# Editing a minibinder against the Gcv operon activator

The target was the bacterial Gcv operon activator.

Target sequence: MSKRLPPLNALRVFDAAARHLSFTKAAEELFVTQAAVSHQIKSLEDFLGLKLFRRRNRSLLLTEEGQSYYLDIKEIFSAINEATRKLQARSAKGALTVSLLPSFAIQWLVPPPLQL

Starting binder sequence: SNYKFPGLTAENGGSDIFIEADGNIITIDVFEEEHAEVVKEMIRDFNPLKITVSIDRDSSGSIVIAITAKWESEEDADKFFDEFDEVLENQ

Backbone model:
């Protein structure tokens, strides 16, 4: 079967783990266990066929590939959030328009040419 | 140190074994039972107060074995951490 997209939950976990450089802190943010975080990262690395994290002097760091991927993933999630906010803003305006129901709102929301 | 992780290289150790410390507590994640046995042997040689093992399994049958150990002090945990890093680097 074609794997055009990586596991989406693994991307969400990667975003948090890359931001914190700590699987424990990522787990706290995401309300999952630390084991679940490491499982998702392993799965993502296996899917990509490359390593996203490395260790140096007891610190967890991103590889060059991990750093580049994090910048892309961060922008993708930002775009998702923005699309969601735009949809919610349209819905809120639509709801406001609907809640000005006919008994009052029509006389001043329908532009007079209009009705002066 | 005589600890050997079958199939592990120093270059891959950071991705195929995860380790994190929080004070006097260390958690190590491995993805194979043979590696878990080596980790448990190493931990026992450093006289922890407690070892906890948990297994997380996904729908594909893939596993992670999380091994958590607690020492009396941060210093004792750090001695283990230093040895673990050295072992991984010398695989």
């Amino acid at each position: 079967m074609s794997k055009r997209l990586p596991p989406l939950n693994a991307l969400r976990v990667f975003d948090a783990a890359a931001r914190h450089l700590s699987f424990t802190k990522a787990a706290e943010e995401l309300f999952v266990t630390q084991a679940a975080v490491s499982h998702q990262i392993k799965s993502l690395e296996d899917f990509l066929g490359l390593k996203l994290f490395r260790r140096r002097n007891r610190s967890l760091l991103l590889t060059e590939e991990g750093q580049s991927y994090y910048l892309d993933i961060k922008e993708i999630f930002s775009a998702i959030n923005e699309a969601t906010r735009k949809l919610q803003a349209r819905s809120a305006k639509g709801a406001l328009t609907v809640s000005l129901l006919p008994s009052f709102a029509i006389q001043w929301l329908v532009p007079p040419p209009l009705q002066l | 140190s005589n600890y050997k992780f079958p199939g592990l290289t120093a270059e891959n150790g950071g991705s195929d074994i995860f380790i994190e410390a929080d004070g006097n507590i260390i958690t190590i994640d491995v993805f194979e039972e043979e590696h878990a046995e080596v980790v448990k042997e190493m931990i026992r040689d450093f006289n922890p107060l407690k070892i906890t093992v948990s297994i997380d399994r996904d729908s594909s049958g893939s596993i992670v074995i999380a091994i958590t150990a607690k020492w009396e002090s941060e210093e004792d945990a750090d001695k283990f951490f230093d040895e673990f890093d050295e072992v991984l680097e010398n695989q």

Every structure and binding outcome here was predicted by computation, and none was measured.

## Step 1: I19Q+V64Y

In the starting binder, I19 on strand 1 rested against target R55, and V64 on strand 4 against target A35 and H39. With I19Q+V64Y, the predicted association with the target deteriorated sharply, so the starting design remained the running best. The variant could not be placed reliably on the target, leaving no new contacts to inspect. Tyrosine may have been too bulky for the valine's space, though the polar glutamine could also have contributed.

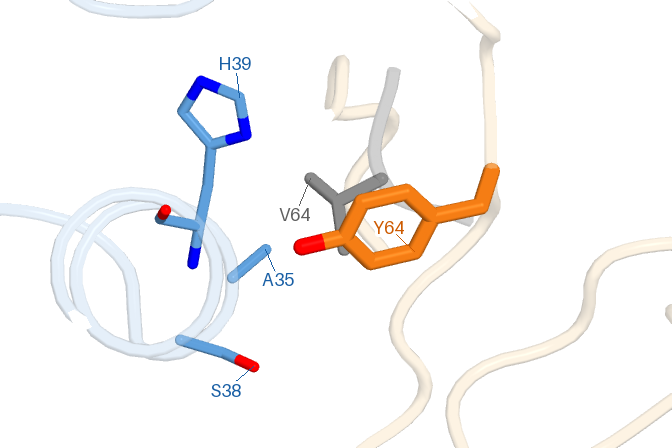
V64Y near target A35, S38 and H39, with the old side chain in gray, the new one in orange and target residues in blue. Here and below, any dashes link polar atoms that lie close in one sampled model; a bond that most other predictions lack is treated as absent in the text.

## Step 2: E20D+S54E

Binder E20, on strand 1, hydrogen-bonded to target S22 and T24 and to the backbone of F23 and T24. Binder S54, on strand 3, had no lasting contact. In the E20D+S54E variant, predicted recognition of the target was better, and it became the running best. The shorter D20 bonded only to T24 and the F23 backbone, while E54 reached target T33 and A35, hydrogen-bonding to T33. That added reach plausibly explained the gain, but the edits were not tested separately.

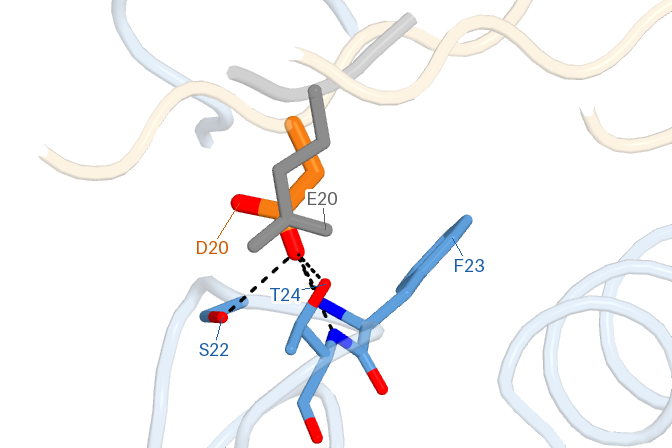
E20D beside target S22, F23 and T24.

## Step 3: G14E+D20E

Binder G14 lay in a loop without a stable partner, and D20 held target T24 and the F23 backbone. The G14E+D20E variant, set against the running best, was predicted to be a much stronger binder, and both edits were carried forward. E14 lay against target R54, and E20 recovered its original hydrogen bonds, although binder E54 lost its bond to target T33. Glutamate's extra methylene probably suited the distance to target S22, but either edit could have driven the gain.

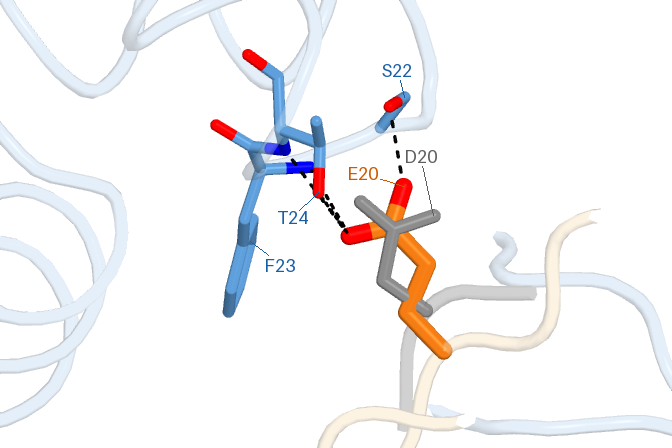
D20E beside target S22, F23 and T24.

## Step 4: G13W+E54Y

The binder's loop residue G13 made no consistent contact, while E54 leaned on target T33 and A35. After G13W+E54Y, the binder showed a loss in predicted affinity relative to the running best. Y54 kept the same neighbors, and W13 only grazed target R55. The binder loop gained backbone hydrogen bonds, but its E14 left target R54 and its D16 lost a salt bridge to target K51. Replacing a flexible glycine may have rearranged the loop, and removing the charge at position 54 may also have mattered.

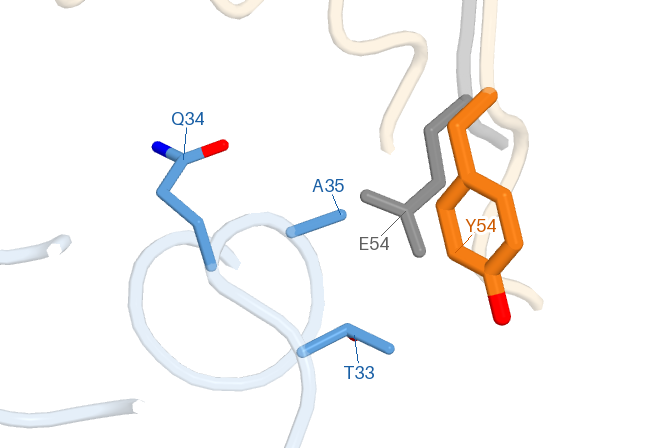
E54Y with target T33, Q34 and A35.

## Step 5: E14G+D56L

Binder E14 touched target R54, and D56, on strand 3, sat against target A35, A36 and H39, hydrogen-bonding to the histidine. E14G+D56L was predicted to give a poorer binder than the running best. G14 merely brushed target K51. L56 kept the alanine contacts but lost H39, whose hydrogen bond to binder S62 also gave way to one with binder D58. Leucine's side chain cannot hydrogen-bond, a plausible cost alongside the lost R54 contact.

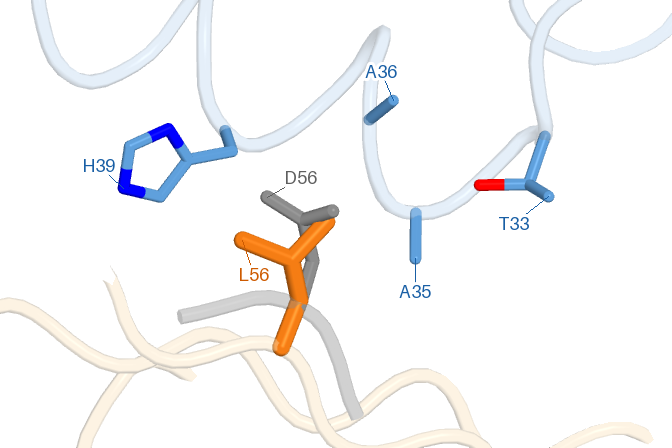
D56L with target T33, A35, A36 and H39.

## Step 6: D16W+D78Q

The binder's loop residue D16 touched target K42 and formed a salt bridge with K51, while D78, on helix 2, formed one with target R58. Versus the running best, D16W+D78Q was predicted to bind far worse. W16 still lay against K42 and Q78 hydrogen-bonded to R58, but the salt bridges were gone. Removing acids opposite basic residues probably hurt, and the tryptophan's bulk may have added to the cost.

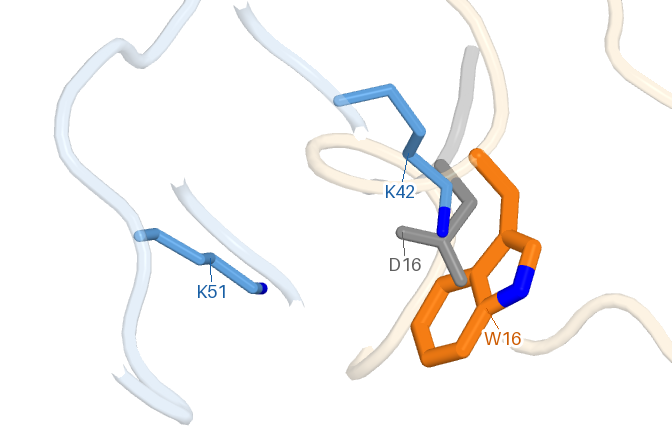
D16W near target K42 and K51.

## Step 7: S62H+D78Y

Binder S62, on strand 4, hydrogen-bonded to target H39, and D78 paired with target R58. With S62H+D78Y, the modelled association seemed to hold, and the running best was unchanged. H62 scarcely reached H39, which bonded to binder D58 instead, and Y78 lay against R58. An aromatic ring can be a good partner for arginine, which may explain why this salt bridge appeared dispensable.

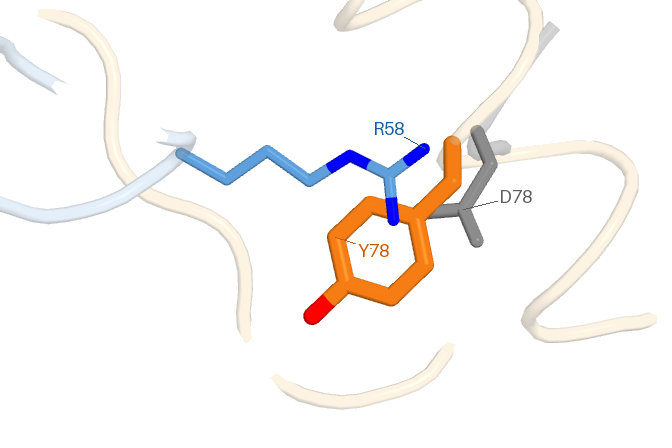
D78Y beside target R58.

## Step 8: I19W+V64T

Binder I19 contacted target R55, and V64 nestled against target A35, S38 and H39. In the I19W+V64T variant, predicted recognition was poorer. Both new residues kept those neighbors and added hydrogen bonds, W19 to the target's N57 backbone and T64 to H39. However, R55 traded binder F81 and D85 on helix 2 for the loop's E14 and S15. The large indole may have displaced the arginine, at a cost the added bonds did not repay.

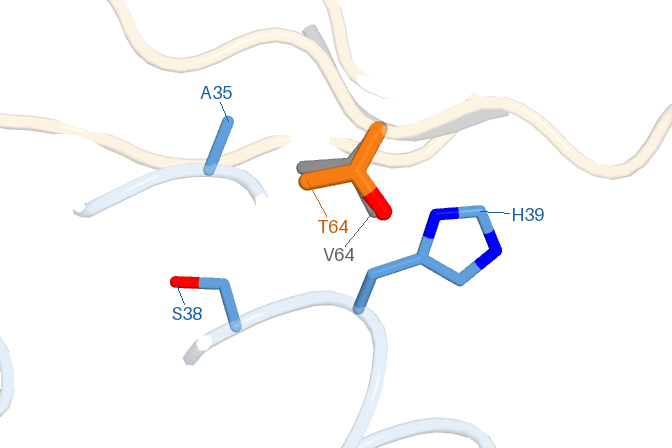
V64T with target A35, S38 and H39.

## Step 9: D16G+R57M

Binder D16 engaged target K42 and K51, whereas binder R57, on strand 3, only skimmed target H39. After D16G+R57M, computed affinity fell below that of the running best. M57 was as peripheral as the arginine had been, but G16 held neither lysine, and binder F81 lost target R55. The likelier cause was the glycine, which removed a contacting side chain and may have loosened the loop.

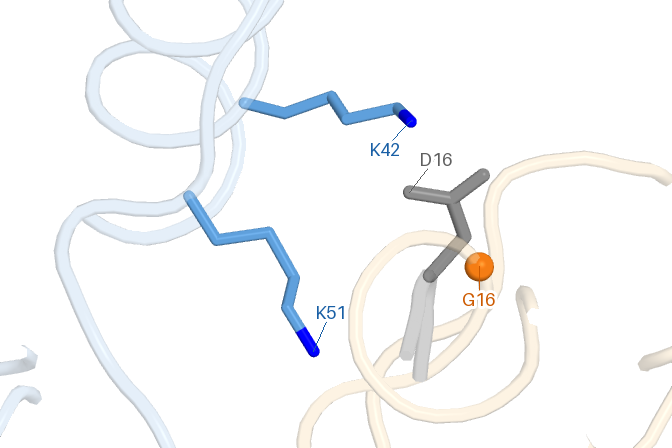
D16G near target K42 and K51.

## Step 10: G13Y+V64A

Binder G13 had no regular partner, and V64 touched target A35, S38 and H39. G13Y+V64A was predicted to be on par with the running best and was not kept. Y13 found no partner either, and A64 retained only H39. Binder T27 and F31 gained contacts with target Q34 and S38, respectively, while E14 left target R54. A smaller side chain may have let the sheet settle differently, with gains and losses roughly cancelling.

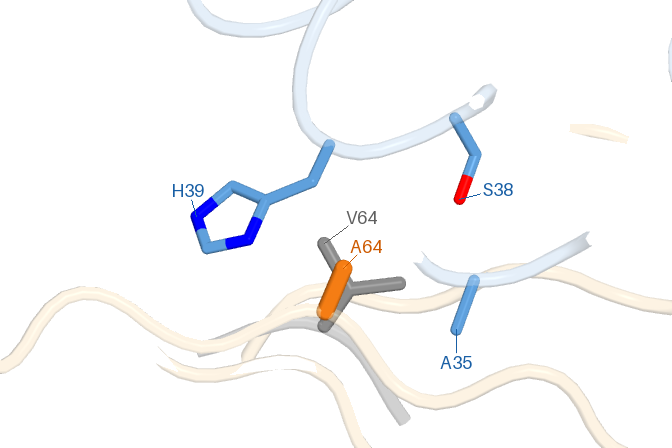
V64A with target A35, S38 and H39.

## Step 11: D29Y+R57H

Binder D29, on strand 2, hydrogen-bonded to target Q34 and S38, and R57 was marginally in contact with target H39. The D29Y+R57H variant, set against the running best, was a weaker binder in the prediction. H57 stayed marginal. Y29 spread across target F23, Q34 and S38, keeping the bond to Q34 but not to S38. The ring may have crowded this part of the interface, even though it touched more of the target.

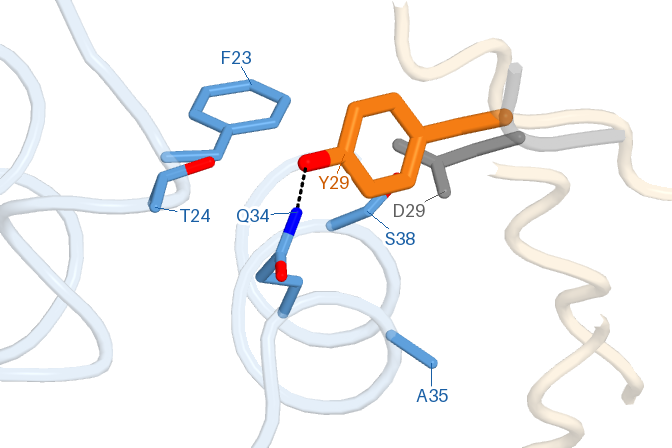
D29Y among target F23, T24, Q34, A35 and S38.

## Step 12: F18N+V64Y

Binder F18, on strand 1, lay against target F23, S38, I41 and E45, and V64 against target A35, S38 and H39. After F18N+V64Y, the binder showed a large loss in predicted affinity. N18 only brushed target F23 and L60, Y64 met H39 and K42, and binder D29 lost its bond to S38. Losing the ring at position 18 probably weakened hydrophobic packing. V64Y had also accompanied the large loss in step 1, suggesting crowding, though it was never tested alone.

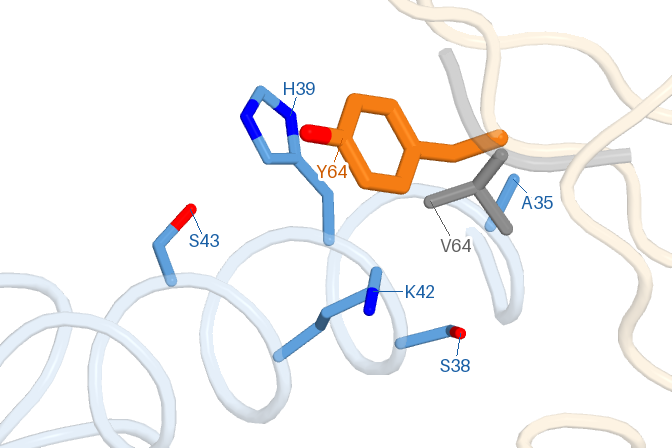
V64Y among target A35, S38, H39, K42 and S43.

## Step 13: F18Y+I63Y

Binder F18 covered the patch around target F23 and I41, while I63, on strand 4, hardly reached target H39. F18Y+I63Y was predicted to match the running best, which stayed in place. Y18 contacted target F23, S38 and K42 and hydrogen-bonded to E45, while Y63 remained peripheral. Tyrosine keeps phenylalanine's ring, which likely preserved the useful packing.

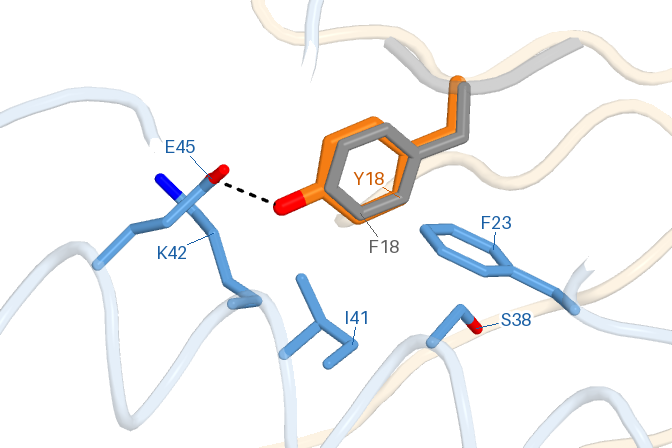
F18Y among target F23, S38, I41, K42 and E45.

## Step 14: E54M+L88Y

Binder E54 rested on target T33 and A35, and L88, on helix 2, grazed target R55. Versus the running best, E54M+L88Y was computed to bind worse. M54 kept only A35, Y88 made no lasting contact, and binder E14 lost target R54. As in step 4, an uncharged residue at binder position 54 accompanied a loss, hinting that glutamate suited the site, but a second edit was present each time.

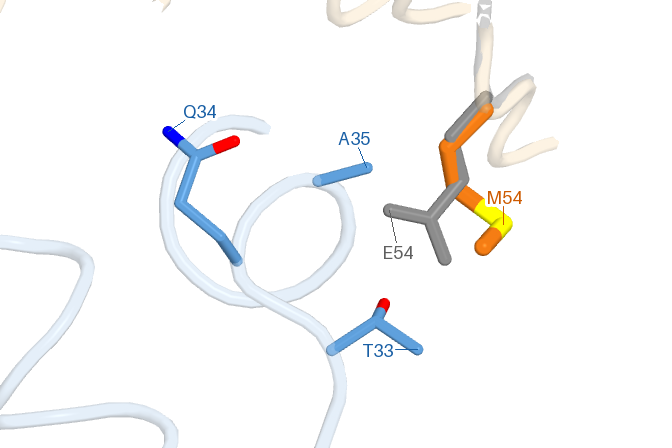
E54M with target T33, Q34 and A35.

## Step 15: D29Q+F81Q

Binder D29 bonded to target Q34 and S38, and F81, on helix 2, spanned target R55, N57 and R58. With D29Q+F81Q, the predicted association deteriorated greatly. Q29 bonded only to S38, Q81 touched only R58, and the binder loop lost its contacts with target R54 and K51. The arginines probably missed the broad aromatic surface, and the longer side chain at position 29 may have fitted badly too.

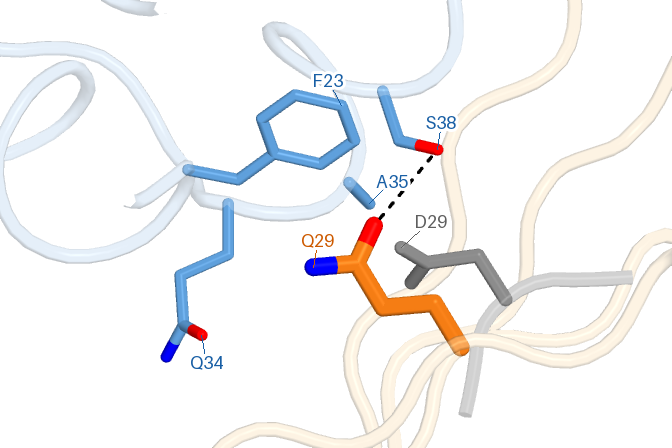
D29Q among target F23, Q34, A35 and S38.

## Step 16: V64A+D85I

Binder V64 touched target A35, S38 and H39, and D85, on helix 2, formed a salt bridge with target R55. In the V64A+D85I variant, predicted recognition was better, making it the running best. A64 touched only H39, and I85 lay against R55. Binder T27 and A66 gained target Q34, and F31 gained S38. Because V64A had accompanied no gain in step 10, isoleucine packing along the arginine's hydrocarbon stem was a plausible contributor, although that comparison also differed at position 13.

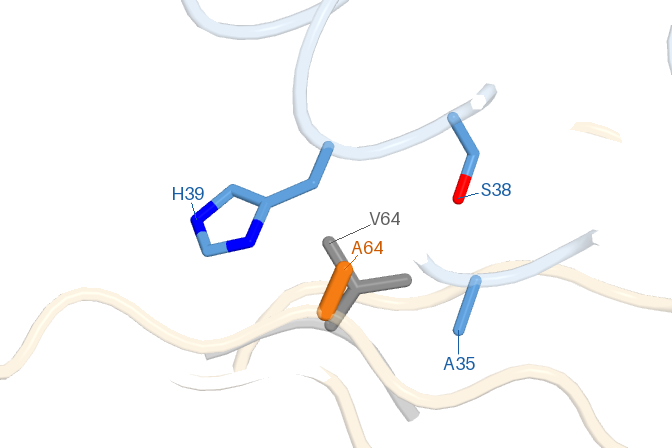
V64A with target A35, S38 and H39.

## Step 17: F18W+A66K

In the running best, F18 now contacted just target F23, and A66, on strand 4, sat against target Q34 and A35. Set against that design, the F18W+A66K variant was predicted to be a far weaker binder. W18 reached target F23, F53 and L60, and K66 kept the alanine's neighbors. Binder T27 lost Q34, and D16 switched its salt bridge from target K51 to K42. Either larger residue could have disturbed the fit, and lysine also brought positive charge toward an already basic surface.

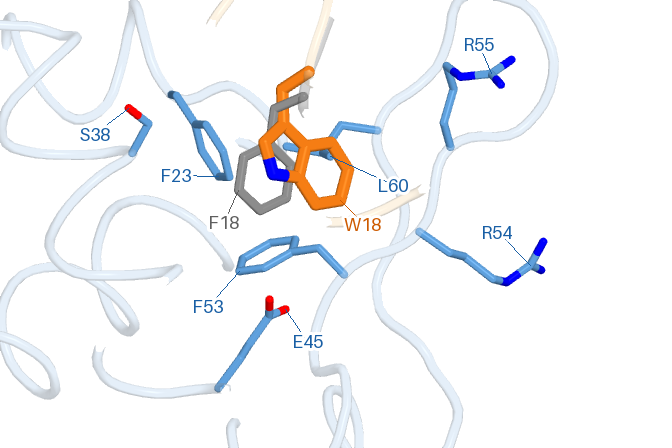
F18W among target F23, S38, E45, F53, R54, R55 and L60.

## Step 18: D16N+D29A

Binder D16 engaged target K42 and K51, and D29 bonded to target Q34 and S38. After D16N+D29A, predicted affinity was level with the running best, and the edits were not kept. N16 hydrogen-bonded to K42, while A29 only skimmed its former partners. Binder E14 took over the K51 salt bridge and F18 gained contact with S38, which may have compensated for the missing acids.

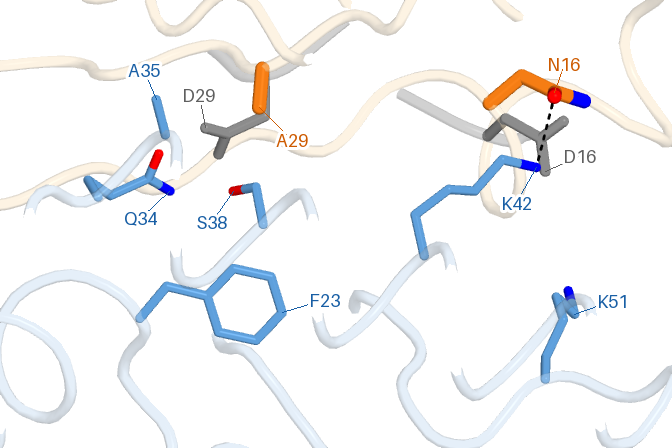
D16N+D29A with target F23, Q34, A35, S38, K42 and K51.

## Step 19: D29A+F81Y

Binder D29 held target Q34 and S38, and F81 rested on target R58. D29A+F81Y was predicted to be on par with the running best, which was retained. A29 only brushed S38, while Y81 kept R58 and hydrogen-bonded to the target's N57 backbone. Binder E20 picked up Q34, and F18 gained target S38 and I41. Together with step 18, this suggested that nearby residues could cover for D29.

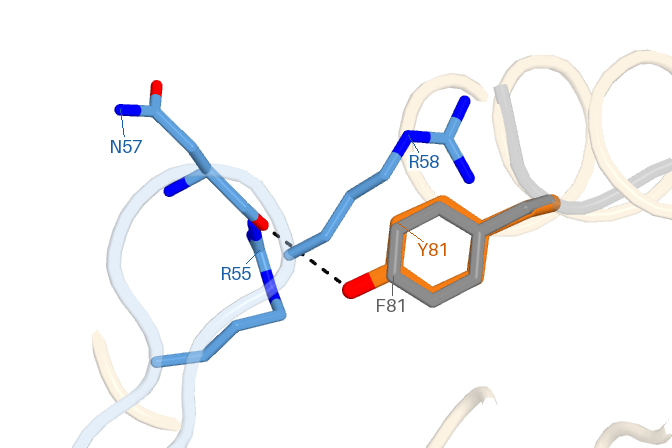
F81Y beside target R55, N57 and R58.

## The best design and what the target favors

The overall best was the design from step 16. It differed from the start by G14E+S54E+V64A+D85I and was predicted to bind far better, with a confidently modelled interface.

Final binder sequence: SNYKFPGLTAENGESDIFIEADGNIITIDVFEEEHAEVVKEMIRDFNPLKITVEIDRDSSGSIAIAITAKWESEEDADKFFDEFIEVLENQ

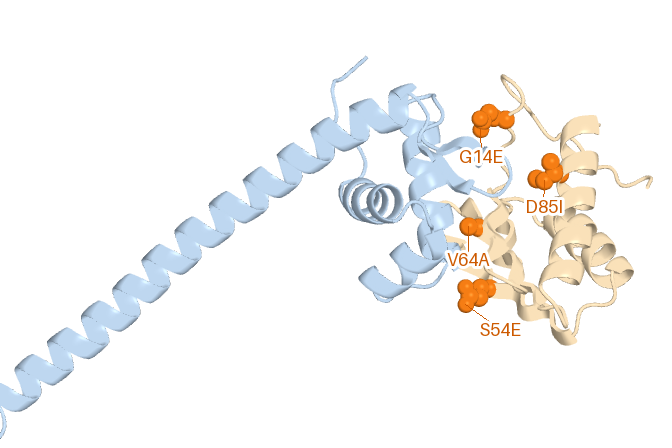
The whole final complex, with the target in pale blue, the binder in pale orange and side chains that differ from the start as orange spheres.

On the binder's strand 1, the predictions favor phenylalanine or tyrosine at position 18 against target F23, and glutamate at 20 to hydrogen-bond with target S22 through T24. Facing the target helix from Q34 to H39, they favor small residues at binder positions 64 and 66, with E54 beside target T33 and D56 bonding to target H39. Binder position 29 accepted aspartate or alanine, whereas the larger tyrosine and glutamine accompanied predicted losses.

Around the target's basic residues, the predictions favor a mixture of acids and nonpolar surfaces. The binder loop did well with glutamate at 14 and aspartate or asparagine at 16, near target K42, K51 and R54. On helix 2, an aromatic ring at 81 and isoleucine at 85 lay against target R58 and R55, supported by salt bridges from binder D78, D82 and E89, although tyrosine was tolerated at 78.

The predictions argue against bulky residues at binder positions 64 and 66, asparagine or tryptophan at 18, glycine or tryptophan at 16, leucine at 56 and glutamine at 81. Because the edits came in pairs, each of these preferences remains an inference.